# Fitting a minibinder to the helices of Plasmodium prefoldin subunit 6

A helical surface that mixes hydrocarbon side chains with acids and bases poses a chemical problem: a binder must shield the oily groups from water without stranding the charged ones. The target here, probable prefoldin subunit 6 from Plasmodium, presents such a surface to an 84-residue minibinder.

Target sequence: MSQEKISEIIKDISALKTSCEKLNSQLDELITQKVENEMLLEEVKVLEDDSVLHKLVGLVLVKEEKSKCYDTISRRLQYITGEIENRKKVITNSEEKLRKLFSDLEAHAGQRKIPVPQA

Starting binder sequence: SEAARVARELYRMLRAGRVDEAERYLRRYEGSVDMRKVAYFVIAYAAMRGALEAARRYEELLERSGDEELVRLVRRWLRRYARR

All structures and outcomes below are computed predictions, untested by experiment. Each mutant is made from, and compared with, the parent sequence, meaning the best binder so far. Substitutions always refer to the binder.

## p.Arg49Glu

What does reversing the charge at position 49, in the binder's third helix, do?

Result: Predicted binding is weaker. Neither design can be placed reliably on the target, so no contact explains the loss.

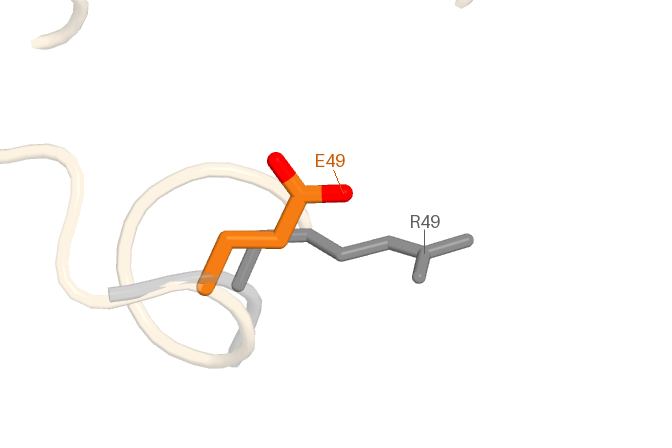
Close-up of p.Arg49Glu, with the old binder laid onto the new pose, the old side chain gray and the new one orange; target residues, blue in close-ups, are too distant to appear. Each close-up shows one of several predicted models, with close polar atoms joined by dashes; a bond that most other predictions lack is treated as absent in the text.

## p.Tyr40Phe/p.Ala44Ser

What if helix 3 loses a hydroxyl at position 40 and gains one at 44?

Result: The score is essentially unchanged, and the parent sequence stays. The binding arrangement remains uncertain, and the two effects cannot be separated.

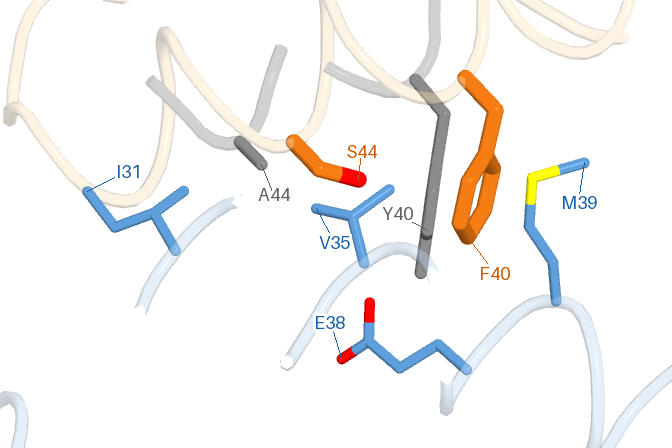
The p.Tyr40Phe/p.Ala44Ser pair beside target Ile31, Val35, Glu38 and Met39.

## p.Arg49Leu

How does nonpolar leucine compare with arginine at position 49?

Result: The two are about level, and arginine is retained. Removing the charge has no evident cost here, though neither binder adopts a well-defined position.

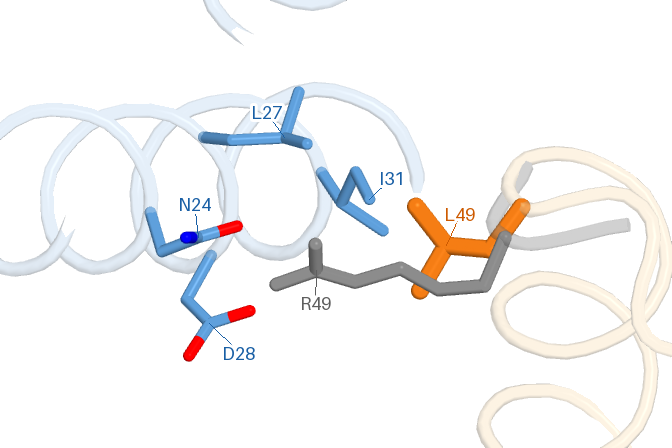
The p.Arg49Leu substitution with target Asn24, Leu27, Asp28 and Ile31.

## p.Ala44Leu

What follows from enlarging the binder's Ala44 to leucine?

Result: This mutant is inferior by the score. Crowding is conceivable, but there is no dependable model of the complex to confirm it.

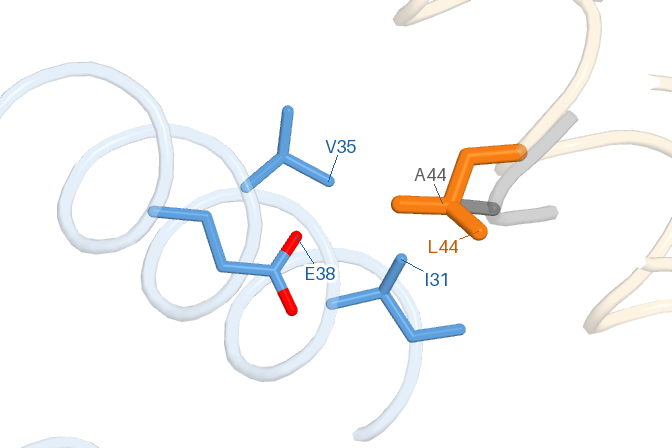
The p.Ala44Leu substitution near target Ile31, Val35 and Glu38.

## p.Phe41Ile

What happens when a branched aliphatic side chain replaces the ring at position 41 in helix 3?

Result: Predicted binding weakens. Both residues are hydrophobic, so size or shape may matter, although neither design yields trustworthy contacts.

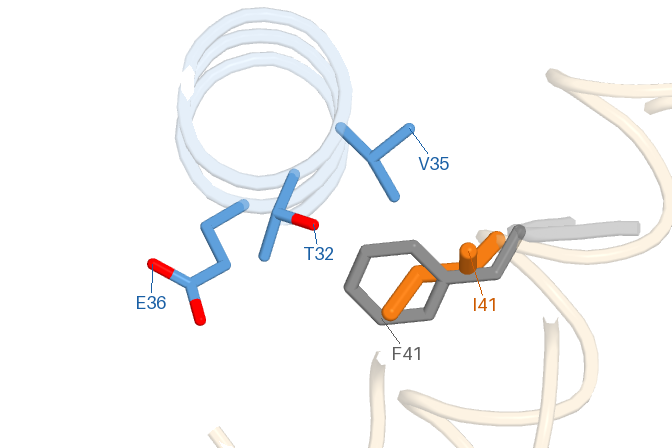
The p.Phe41Ile substitution beside target Thr32, Val35 and Glu36.

## p.Arg49Asn

How does a short, neutral amide fare at position 49?

Result: It is inferior to arginine by the score. Asparagine generally suits helices poorly, but with the interface unresolved, the cause stays open.

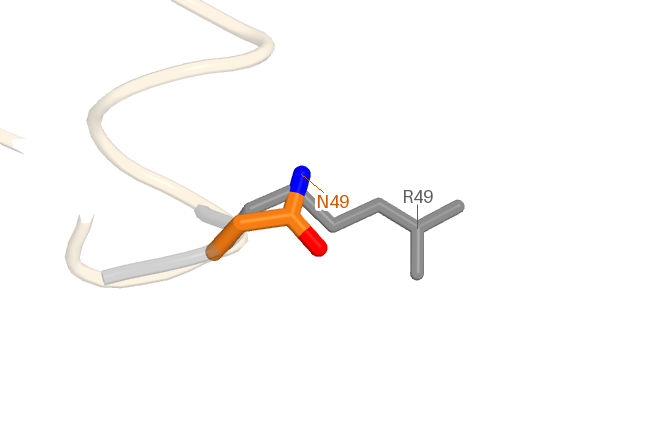
The p.Arg49Asn substitution, with the old binder laid onto the new pose and no target residue near enough to draw.

## p.Arg49Thr

What does threonine, small and hydroxyl-bearing, do at the same position?

Result: Predicted binding is weaker, so the starting design remains the parent sequence. The docking is again too uncertain to supply a reason.

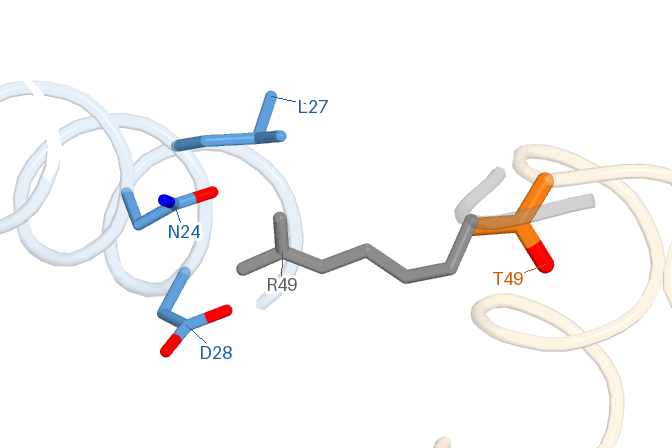
The p.Arg49Thr substitution with target Asn24, Leu27 and Asp28.

## p.Met48Glu

What happens when an acid replaces methionine at position 48 in helix 3?

Result: The mutant is far superior by the score and becomes the parent sequence. The binder, previously without a settled position, now docks in a defined way. Its Glu48 forms salt bridges with target Lys34 and Lys88, makes a backbone hydrogen bond with that same Lys88, and rests against target Ile31.

Glutamate probably suits this spot because its methylene groups can cover isoleucine while its carboxylate pairs with the lysines, as neutral methionine cannot. That attraction apparently outweighs repulsion from nearby target Glu85.

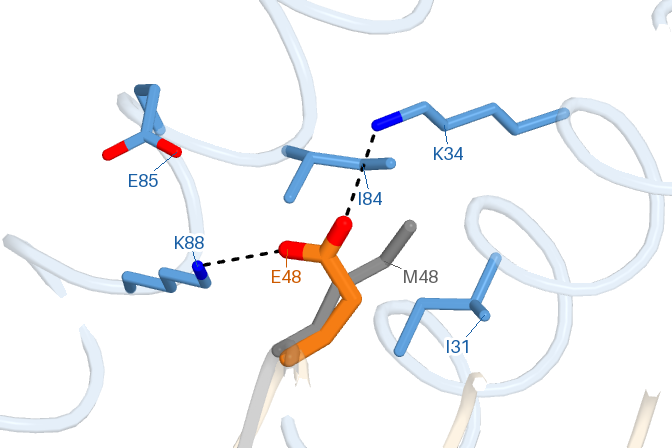
The p.Met48Glu substitution among target Ile31, Lys34, Ile84, Glu85 and Lys88.

## p.Tyr45Leu/p.Arg49Val

What if two positions a turn apart on helix 3 both become aliphatic?

Result: Predicted binding is far weaker. In the parent sequence, Tyr45 lies against target Asp28 and Ile31 and hydrogen-bonds to target Thr32. Binder Arg49 forms a salt bridge with target Asp28, hydrogen-bonds to target Asn24, including its backbone, and packs against that residue and target Leu27.

The mutant no longer docks reliably. Neither new side chain can make those polar bonds, a plausible cause, but this pair alone cannot show which substitution is responsible.

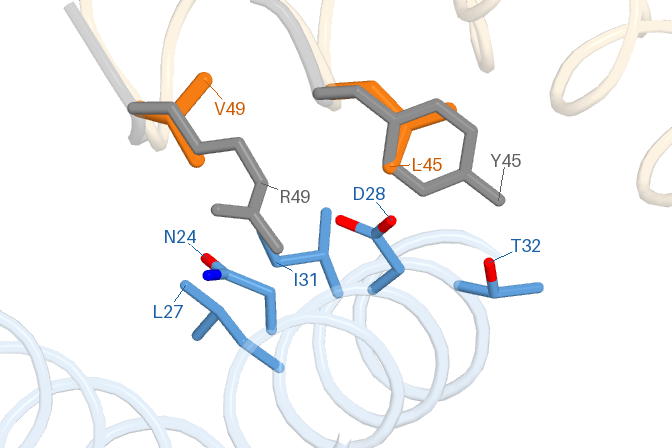
The p.Tyr45Leu/p.Arg49Val pair with target Asn24, Leu27, Asp28, Ile31 and Thr32.

## p.Ala4Leu/p.Ala44Ser

How does the binder respond when an alanine in helix 1 becomes leucine and one in helix 3 becomes serine?

Result: By the score, it is far inferior. Binder Ala4 only grazes target Thr32 and Glu36, whereas Leu4 packs against that threonine. Binder Ser44 keeps alanine's faint contact with target Ile31 and Val35 and also brushes target Glu38.

Elsewhere, binder Tyr40 gains a hydrogen bond to target Glu38, while binder Tyr45 loses its packing against target Asp28. Added bulk may shift the binder, though neither substitution can be blamed individually.

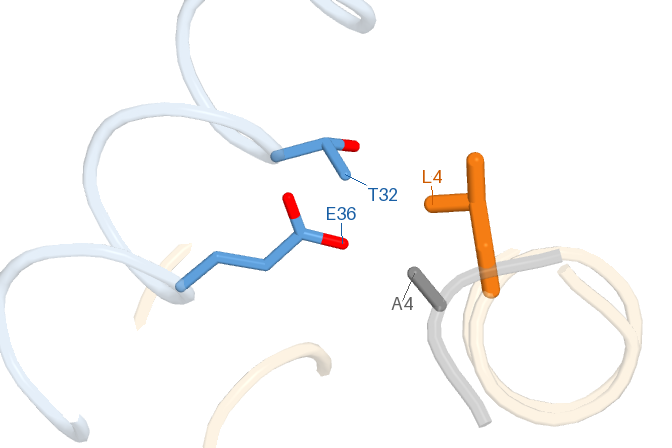
The p.Ala4Leu substitution beside target Thr32 and Glu36.

## p.Ser1Phe

What does an aromatic ring do in the loop at the binder's amino terminus?

Result: It weakens predicted binding. Binder Ser1 hydrogen-bonds to target Glu36 through both side chain and backbone, while Phe1 makes no lasting contact. A small polar residue seems the better partner for this carboxylate.

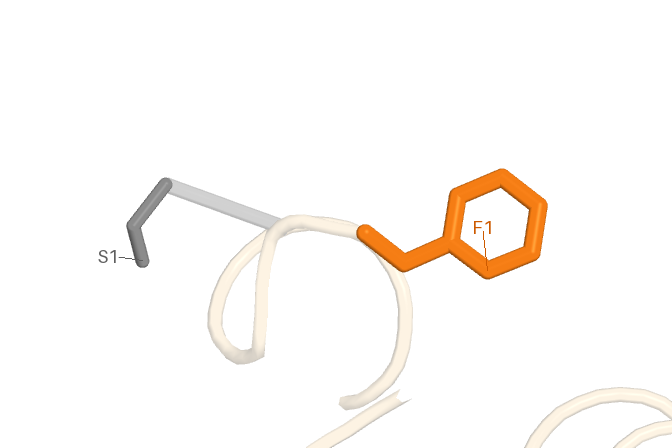
The p.Ser1Phe substitution, with the old binder laid onto the new pose and no target residue within drawing range.

## p.Glu48Trp

How does a large aromatic surface compare with the acid at position 48?

Result: Predicted binding is far weaker, and Glu48 stays. Tryptophan lies against target Ile31, Lys34 and Ile84 and keeps the backbone hydrogen bond with target Lys88, but the salt bridges vanish. Since methionine also fares much worse than glutamate, charge pairing appears to matter more here than hydrophobic coverage.

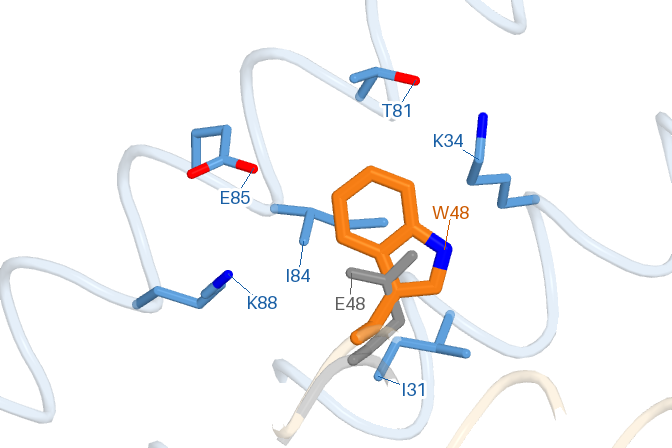
The p.Glu48Trp substitution among target Ile31, Lys34, Thr81, Ile84, Glu85 and Lys88.

## p.Tyr45Lys

What comes of placing a positive charge at position 45?

Result: The mutant is far inferior by the score. Tyrosine's contacts with target Asp28, Ile31 and Thr32 give way to an ill-defined complex. Although lysine could in principle pair with the aspartate, its charged tip is probably a poor cover for the neighboring isoleucine.

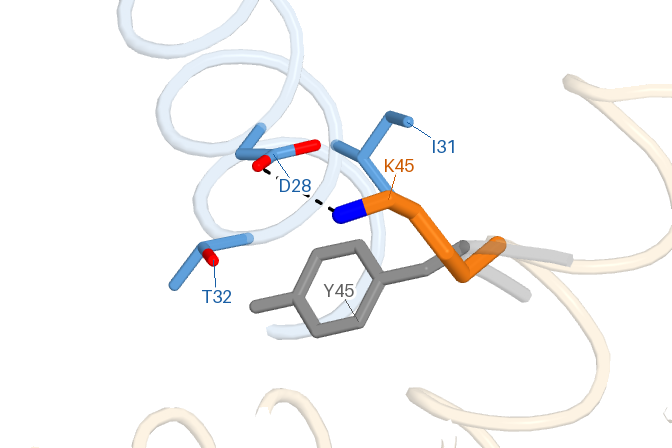
The p.Tyr45Lys substitution near target Asp28, Ile31 and Thr32.

## p.Phe41Ala

What happens when the side chain at position 41 is trimmed to a methyl group?

Result: Predicted binding is weaker. Binder Phe41 spans target Thr32, Val35, Glu36 and Met39, of which alanine reaches only the valine. Binder Tyr40 gains packing and a hydrogen bond with target Glu38, without making up the difference. Together with the earlier isoleucine mutant, this suggests that the patch favors a broad ring.

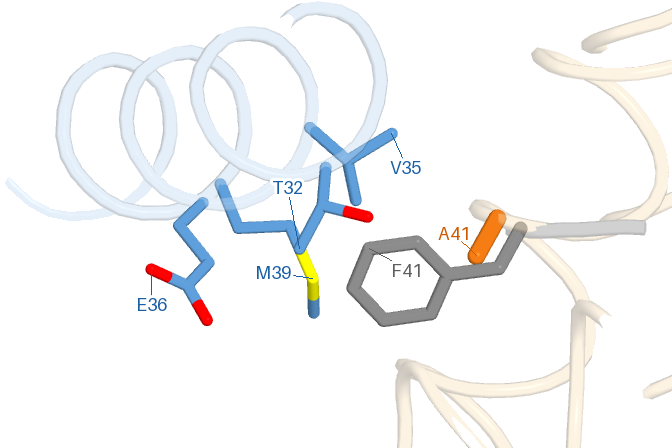
The p.Phe41Ala substitution with target Thr32, Val35, Glu36 and Met39.

## p.Arg49Phe

How does phenylalanine fare in place of the binder's Arg49?

Result: It is inferior by the score. The ring settles against target Leu27 and Ile31 but gives up arginine's hydrogen bonds to target Asn24 and salt bridge with target Asp28. Binder Arg8 also loses its salt bridge with target Glu29, and binder Tyr45 its packing against target Asp28.

Arginine probably benefits from combining a hydrocarbon stem with a polar tip. Leucine's earlier tie, in a binder lacking Glu48, cautions against crediting charge alone.

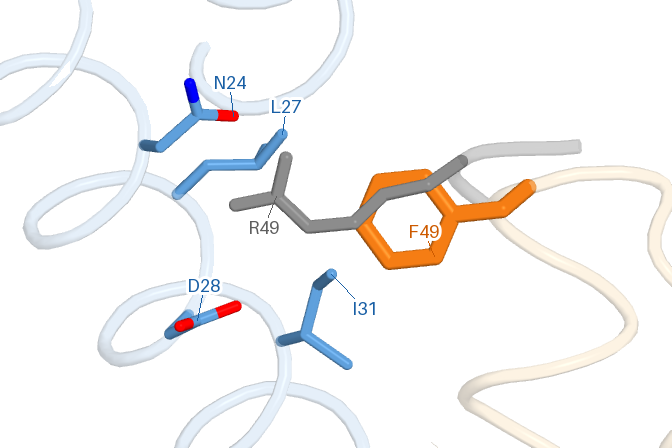
The p.Arg49Phe substitution beside target Asn24, Leu27, Asp28 and Ile31.

## p.Ala44Gly

What does removing the methyl group at position 44 do?

Result: Predicted binding is stronger, and Gly44 joins Glu48 in the parent sequence. Like alanine, glycine only skims target Ile31 and Val35, so the differences lie elsewhere. Binder Arg8 gains a salt bridge with target Asp28, binder Trp77 comes to rest against target Glu38 and Glu42, and binder Tyr40 loses its packing against target Val35.

Glycine usually destabilizes a helix, but here it may let the partners settle together more comfortably. That reading also fits leucine's poorer showing at this position.

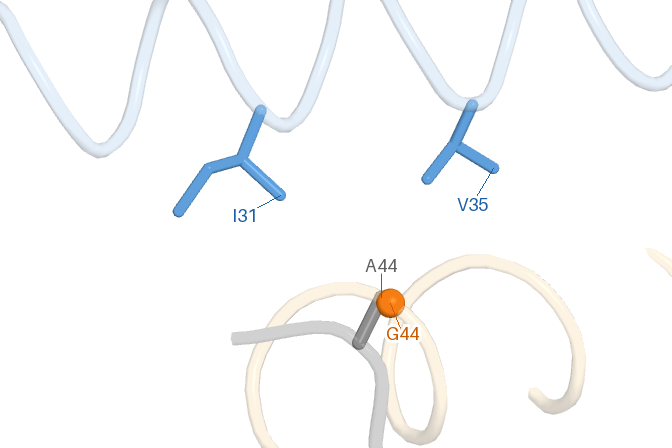
The p.Ala44Gly substitution near target Ile31 and Val35.

## p.Tyr40Met

What if flexible methionine replaces the ring at position 40?

Result: Predicted binding is about the same, and the substitution is not kept. Either residue lies against target Met39, suggesting that this contact needs no ring. Binder Arg49 gains packing against target Asn24, while binder Arg8 loses its salt bridge with target Asp28.

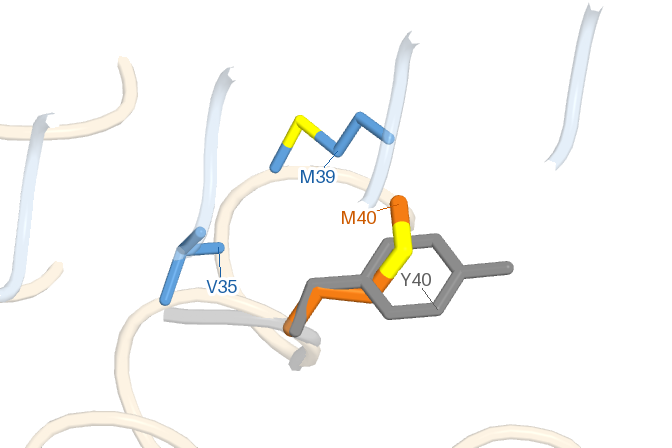
The p.Tyr40Met substitution with target Val35 and Met39.

## p.Glu63Lys

What follows from a charge reversal in the binder's fourth helix?

Result: The score hardly moves, and the parent sequence stands. Neither residue at position 63 engages the target consistently, which probably explains the tie. Binder Arg8 loses its packing and salt bridge with target Asp28 at no evident cost.

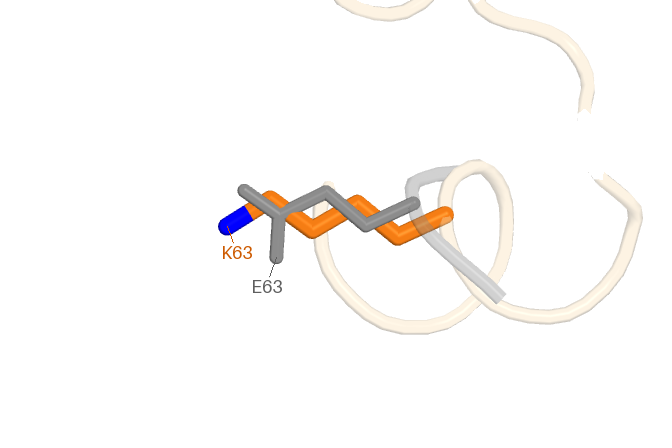
The p.Glu63Lys substitution, with no target residue close enough to draw.

## p.Tyr40Leu/p.Tyr45Leu

What happens when both of these helix 3 tyrosines become leucine?

Result: The mutant is superior by the score, and both substitutions are kept. Binder Leu40 preserves the contact with target Met39. Binder Leu45 still covers target Asp28 and Ile31, and packs against target Thr32 where tyrosine made a hydrogen bond.

Binder Arg8 now hydrogen-bonds to that threonine and packs against it and target Glu29, while losing its salt bridge with target Asp28. Binder Trp77 loses its packing against target Glu38 and Glu42.

The smaller side chains may permit a closer fit, but neither earns the credit alone. Leucine's acceptability at 45 points to valine as the likelier problem in p.Tyr45Leu/p.Arg49Val, although the backgrounds differ.

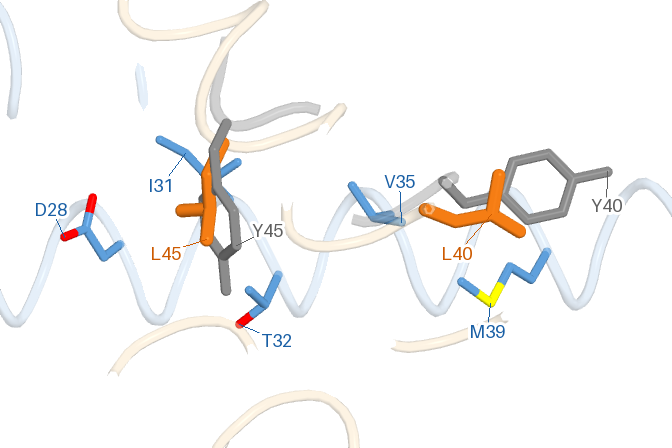
The p.Tyr40Leu/p.Tyr45Leu pair with target Asp28, Ile31, Thr32, Val35 and Met39.

## p.Tyr40Leu/p.Ala44Gly/p.Tyr45Leu/p.Met48Glu

The best design in the series carries these four substitutions and is far superior to the starting binder by the score.

Final binder sequence: SEAARVARELYRMLRAGRVDEAERYLRRYEGSVDMRKVALFVIGLAAERGALEAARRYEELLERSGDEELVRLVRRWLRRYARR

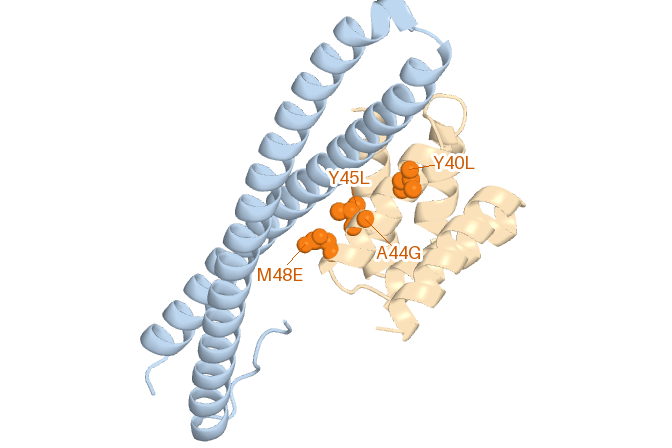
The whole final complex, with the target pale blue, the binder pale orange and side chains that differ from the start as orange spheres.

## What this target wants from a binder

The predictions favor an interface carried by binder helix 3, with hydrophobic packing next to matched charges. The clearest preference is for glutamate at position 48, paired with target Lys34 and Lys88. Beside it, arginine at 49 reaches target Asn24 and Asp28 while lying along target Leu27 and Ile31.

For packing, they favor phenylalanine at binder position 41, over target Thr32, Val35, Glu36 and Met39, and an uncharged, hydrophobic residue at 45, over target Asp28, Ile31 and Thr32. Leucines at 40 and 45 do well together, and position 44 does best as glycine. Binder Lys37 and Leu40 cover target Met39, while binder Arg8 adds support from helix 1 around target Thr32.

The predictions argue against methionine or tryptophan at binder position 48, lysine at 45, bulk at 44, loss of the ring at 41, and phenylalanine at the amino terminus. They also disfavor acidic, short polar or aromatic residues at 49, and leucine at 4 combined with serine at 44.